Designing a nanobody against tubulin-specific chaperone A

A leucine lies among lysines and glutamates on a helix of tubulin-specific chaperone A from Schizosaccharomyces pombe, offering a nonpolar foothold on a charged surface.

The target sequence: MSNTVRSLVIKTNVVKRIIKDVELAHIDINEAEKRVQSKIDNGEDSAEIEHQKFVLKKHLEALPDALVRLRNATNDLESISSDSAYEGTPELEQANEYLEKAKEVIEKEQTNFPTNGYH

The starting nanobody (VHH): ELQLVESGGGLVQAGGSLTVSCAASGFTLSSYIMGWSRQAPGKERELVAYITSDGVTYYEDTVKGRFTISRDNAKNTLYLQMNSLKPEDTAMYYCARYELGDGFSIYWGQGTQVTVSG

Predicted complex (target, then binder):
Amino acid sequence: MSNTVRSLVIKTNVVKRIIKDVELAHIDINEAEKRVQSKIDNGEDSAEIEHQKFVLKKHLEALPDALVRLRNATNDLESISSDSAYEGTPELEQANEYLEKAKEVIEKEQTNFPTNGYH
Amino acid sequence: ELQLVESGGGLVQAGGSLTVSCAASGFTLSSYIMGWSRQAPGKERELVAYITSDGVTYYEDTVKGRFTISRDNAKNTLYLQMNSLKPEDTAMYYCARYELGDGFSIYWGQGTQVTVSG
């Protein structure tokens, strides 16, 4: 087995996993917000409500973290996938599929950010 | 069209107070979870406070009791009132809108610098 193809498969799978993490982060935020509001509406214990507010905080933090990881993993995959040694392989075809999918996710998420604010 | 603009940062002595603002345009900020995050040099960005569309607030433990998140719906502006400031509060402060539901992203402002001198 070629070690160059193995690296391509590994980096493709990293991108695939992080795309899923972004999807899950959105679901987790929505469910956590509903849970906080439901427990307040039901008059549950203040310590339980505060705990659920903290859970929501953690999910809100997880989304931008996942997007940073996705951008980095996408750049890594793109960098190695330009090697002509991969031309015609099914591994490159899959890598290009996930590069396209990842770039759509990043572009959608970044189109809604005016800037990242590091400058 | 959509924009978040922070302002009100500056240099302040330890123990002092400062209010940073985030003017929103292109959307009604009270319809979303809004938050203040900060990033100090060499550190990761951290969410220090949020307010939900229903007005539920949360504060990170190191700022609880010193910081207050609020909004003025008539001005479409989010605030962070910071009291009893410490040198470790020194950071770039960003407001964010959290888009929930259909897979929309987080919208970040450009940030405003808060520097607390000891």

None of these binders has been made or assayed, and all structures and outcomes are computed. Numbering runs sequentially along each chain, without an antibody scheme.

The leucine is target L60, covered at the start by binder I33, L47, Y50 and Y98. Each variant is compared with the parent sequence, meaning the best design so far.

1. Does D54K+F104P make the nanobody a weaker binder? No, it is predicted to be slightly stronger. In CDR2, lysine rests against target Q37 as the aspartate does. In CDR3, a phenylalanine against target K108 gives way to a proline against target E109. Proline may stiffen the loop, but this variant cannot separate the two effects. Both replacements enter the parent sequence.

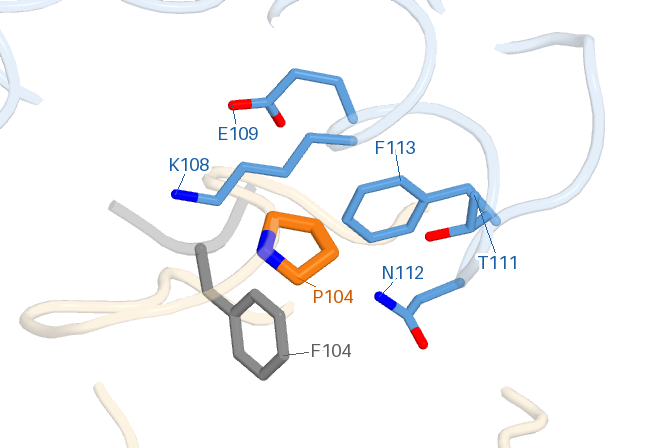
F104P near target K108, E109 and F113, with the old side chain gray, the new one orange and target residues blue. Each close-up shows one of several predicted models, with close polar atoms joined by dashes; the text follows the consensus of the predictions, so the two can differ.

2. Does E99Y+P104N retain less affinity than the parent sequence? No, predicted affinity is about the same. In CDR3, E99 only grazes target H26, whereas tyrosine hydrogen-bonds to its backbone and lies against target H26 and I29. Position 104 trades target E109 for a backbone hydrogen bond with H26. Binder S105 loses its backbone bond to target E109 and binder I106 leaves target P64, perhaps cancelling the gains. Neither replacement is kept.

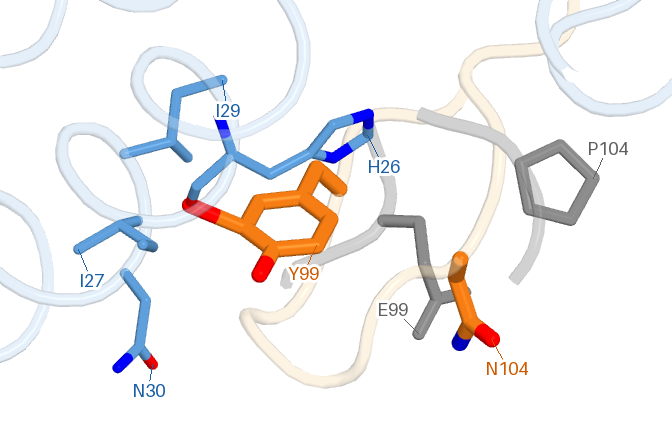
E99Y+P104N near target H26, I29 and N30, with the old binder laid onto the new pose.

3. Is binding up, down or flat after E99D? Up, by prediction. The shorter acid gives up a marginal touch on target H26 and has no steady partner. Elsewhere, binder S105 meets target H26, binder Y94 meets target P114, and binder W108 gains a backbone hydrogen bond to target Q110. The benefit seems indirect, possibly from CDR3 settling differently. D99 is carried forward.

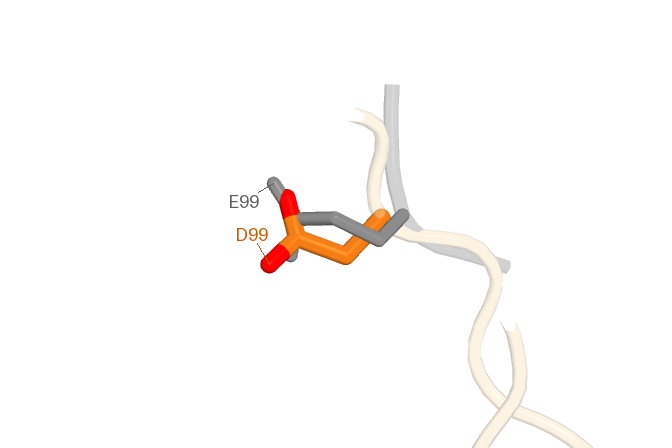
E99D, with no target residue close enough to be drawn.

4. Does Y58G bring about stronger binding? Yes, stronger binding is predicted. The CDR2 tyrosine lies across target K53, F54 and K57, while glycine makes no lasting contact. However, framework L47 gains a backbone hydrogen bond to target K57, and framework E60 settles against that lysine, despite nearing the like-charged target E61. Removing the ring may let the framework sit closer. G58 joins the parent sequence.

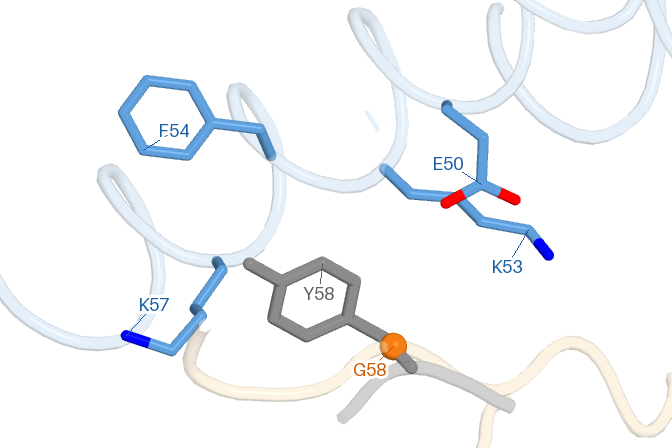
Y58G beside target E50, K53, F54 and K57.

5. How would you characterise the effect of T52F+Y107L? Unfavourable: modelled binding suffers. In CDR2, threonine touches target E33, and phenylalanine adds V36, Q37 and L56, but binder V56 loses target K53. In CDR3, leucine scarcely reaches target Q110, on which the tyrosine rests. Crowding at 52 or lost packing at 107 could be responsible. Both replacements are dropped.

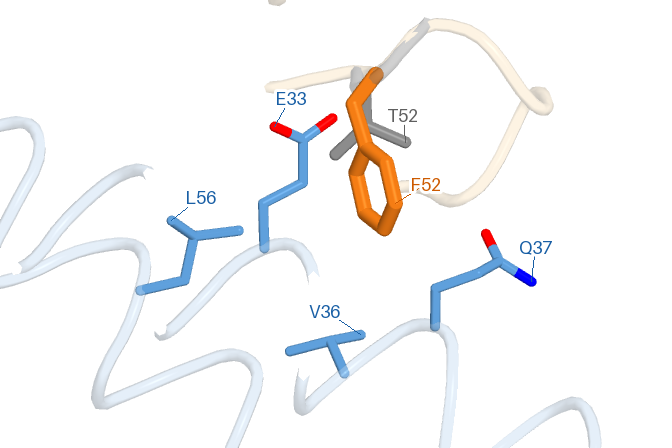
T52F among target E33, V36, Q37 and L56.

6. Might T57W+Y98I make a weaker binder? Yes, a far weaker one is predicted. CDR2 position 57 keeps its backbone hydrogen bond to target K53, and CDR3 position 98 still touches target L60, so their own contacts do not explain the drop. Binder I33, L47 and K54 lose their packing against target E33, K57 and Q37 respectively, suggesting a disturbed fit along the helix. Neither replacement can be blamed alone, and neither is kept.

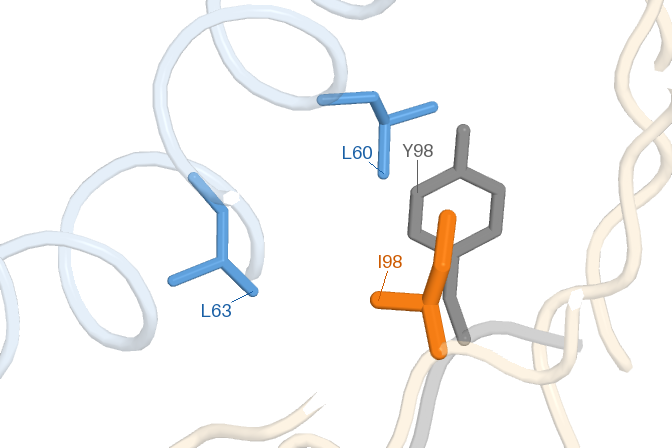
Y98I beside target L60 and L63.

7. Does the D102G variant hold less affinity? No, it is expected to hold about the same. Aspartate and glycine both merely brush target K108, so this CDR3 charge probably contributes little. Framework contacts appear near the target's C-terminus, while binder S105 loses its hydrogen bond to target H26. The parent sequence stands.

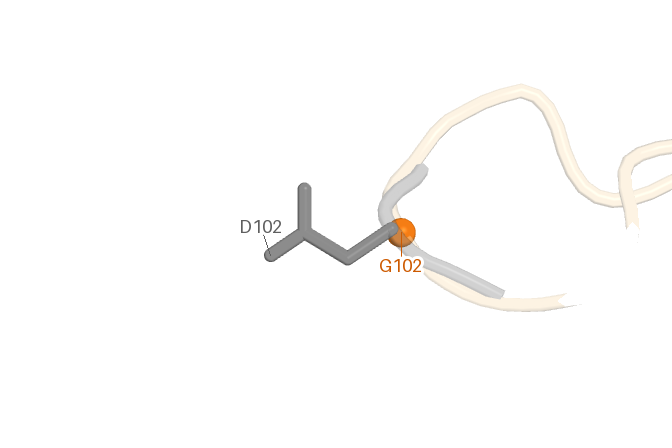
D102G, with no target residue near enough to show.

8. Up, down or flat: binding after P104F? Down, as computed. The restored phenylalanine exchanges proline's contact with target E109 for H26, I29, L63 and L67. That largely nonpolar patch looks suitable, yet binder L100 loses packing against target H26 and N30, and binder T57 loses its backbone bond to target K53. Accommodating the ring may cost more than it returns. P104 stays.

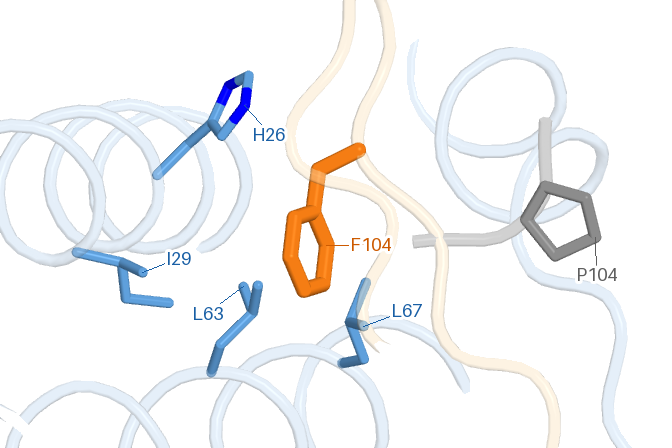
P104F near target H26, I29, L63 and L67, with the old binder laid onto the new pose.

9. Does S105R+Y107W strengthen binding? No, predicted binding weakens. The small CDR3 serine hydrogen-bonds to target H26 and E109 and nestles against L63, whereas arginine only leans on target K108. Position 107 moves from target Q110 to N112 and F113, and binder W108 loses target P64. Losing the serine's bonds is a plausible cause, though tryptophan may contribute. Both replacements are discarded.

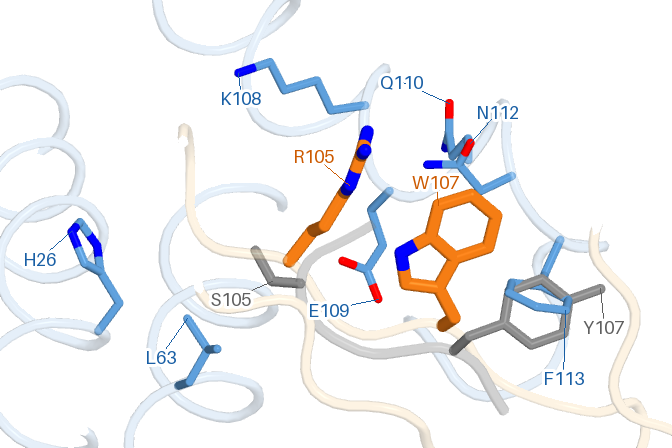
S105R+Y107W near target H26, K108, E109, Q110 and F113.

10. What is the effect of S105N? Unfavourable: binding is predicted to suffer. Asparagine hydrogen-bonds to the backbone of target K108 instead of bridging target H26 and E109. The nanobody shifts, and its W108 loses the backbone bond to target Q110. Polarity alone seems insufficient here, and serine's short reach probably matters. S105 remains.

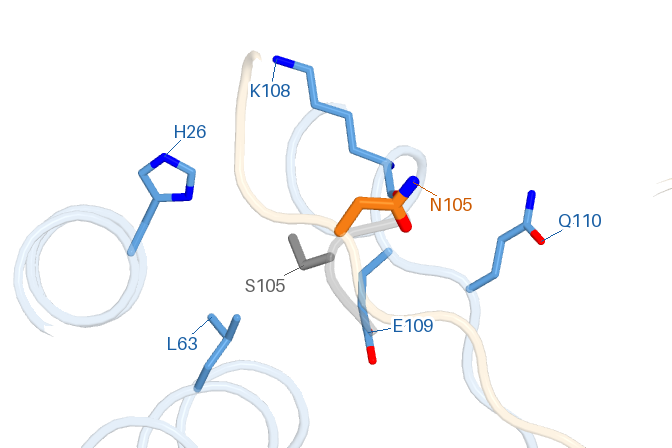
S105N near target H26, L63, K108 and E109.

11. Would V56I make this a weaker binder? Not weaker, just about equivalent in prediction. The CDR2 valine contacts target I40 and K53, and isoleucine keeps both while reaching V36 and Q37. Either branched, nonpolar side chain appears to suit this patch, with no evident reward for extra contact. The parent sequence keeps valine.

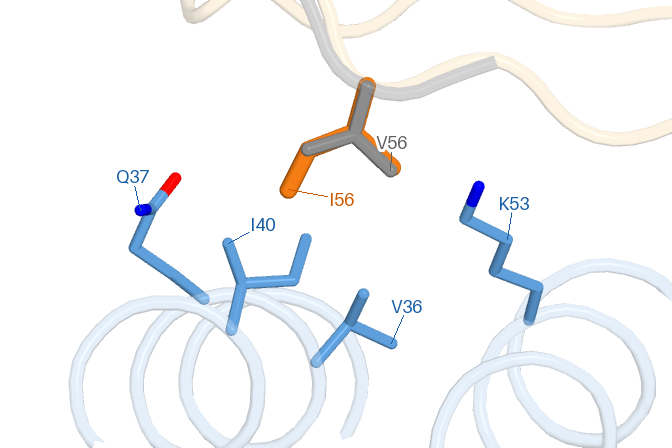
V56I against target V36, Q37, I40 and K53.

12. Does K54D retain less affinity? No, computed affinity is about the same. Both side chains rest against the uncharged target Q37, which may explain why reversing the charge matters little. Together with variant 8, this suggests that proline supplies the slight gain in variant 1. K54 stays.

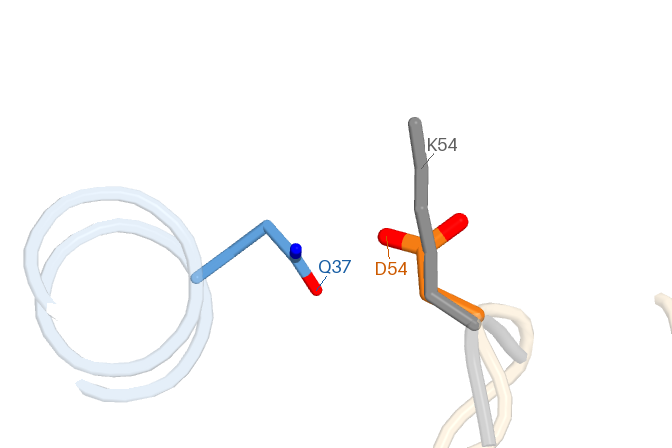
K54D beside target Q37.

13. Does binding go up, go down or stay flat after G58D? It is predicted to go down. Where glycine has no stable contact, aspartate touches target K53 but approaches the negative target E50. The pose changes, breaking the backbone bond from binder L47 and the salt bridge from binder E60 to target K57. Repulsion may contribute, but since tyrosine also trails glycine, lack of room could explain both results. G58 is retained.

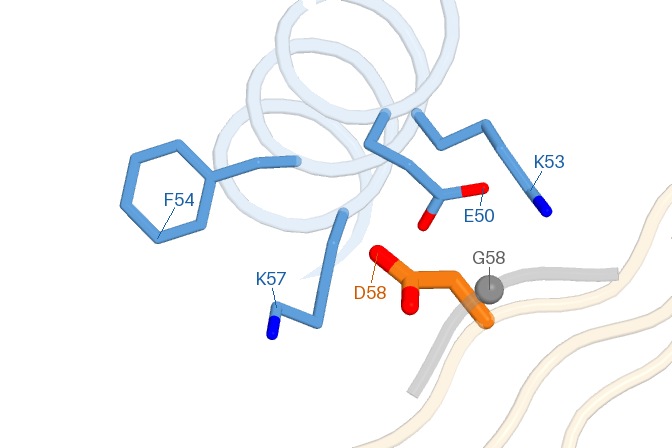
G58D beside target E50, K53, F54 and K57.

14. Does I33H bring about stronger binding? No, modelled binding weakens. The CDR1 isoleucine sits against target E33 and L60, whereas histidine only skims I29, N30 and E33. The binder repositions, and its V56 leaves target I40 and K53. A polar ring is probably a poor substitute for an aliphatic partner to the leucine. I33 is kept.

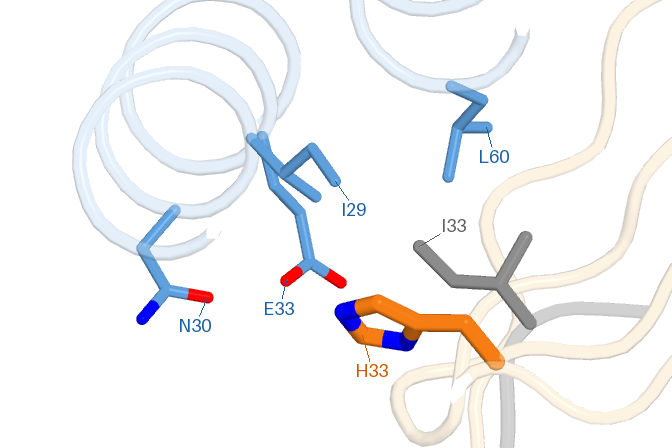
I33H near target I29, N30, E33 and L60.

The best design overall carries D54K+Y58G+E99D+F104P. It is predicted to bind far better than the start, with a confidently modelled interface.

Its sequence: ELQLVESGGGLVQAGGSLTVSCAASGFTLSSYIMGWSRQAPGKERELVAYITSKGVTGYEDTVKGRFTISRDNAKNTLYLQMNSLKPEDTAMYYCARYDLGDGPSIYWGQGTQVTVSG

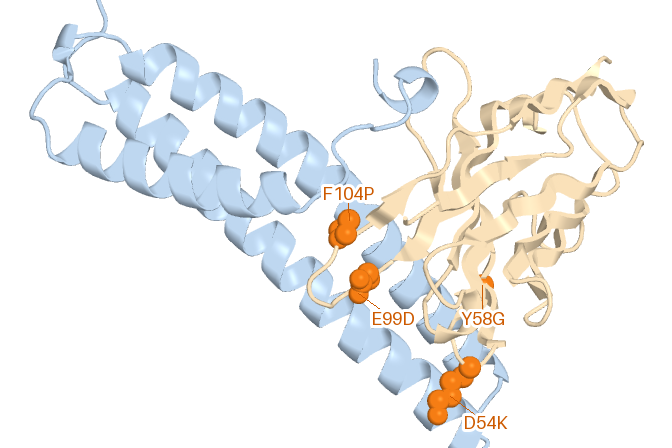
The final complex, with the target pale blue, the binder pale orange and side chains that differ from the start as orange spheres.

For this target, the predictions favor covering target L60 with aliphatic and aromatic side chains, here binder I33, L47, Y50 and Y98, although only I33 is probed alone. They favor glycine at binder position 58, with framework L47 and E60 engaging target K57. In CDR3 they favor a short acid at 99, proline over phenylalanine at 104, and a small hydroxyl at 105 linking target H26 and E109, while nearby binder W108 rests on target P64, F113 and P114. Binder position 54 accepts either charge, 56 takes valine or isoleucine, and 102 takes aspartate or glycine. The predictions argue against histidine at binder position 33, bulk or negative charge at 58, longer side chains at 105, and the pairs T52F+Y107L and especially T57W+Y98I. Overall, they favor preserving the fit of the whole interface over adding local contact with a large ring.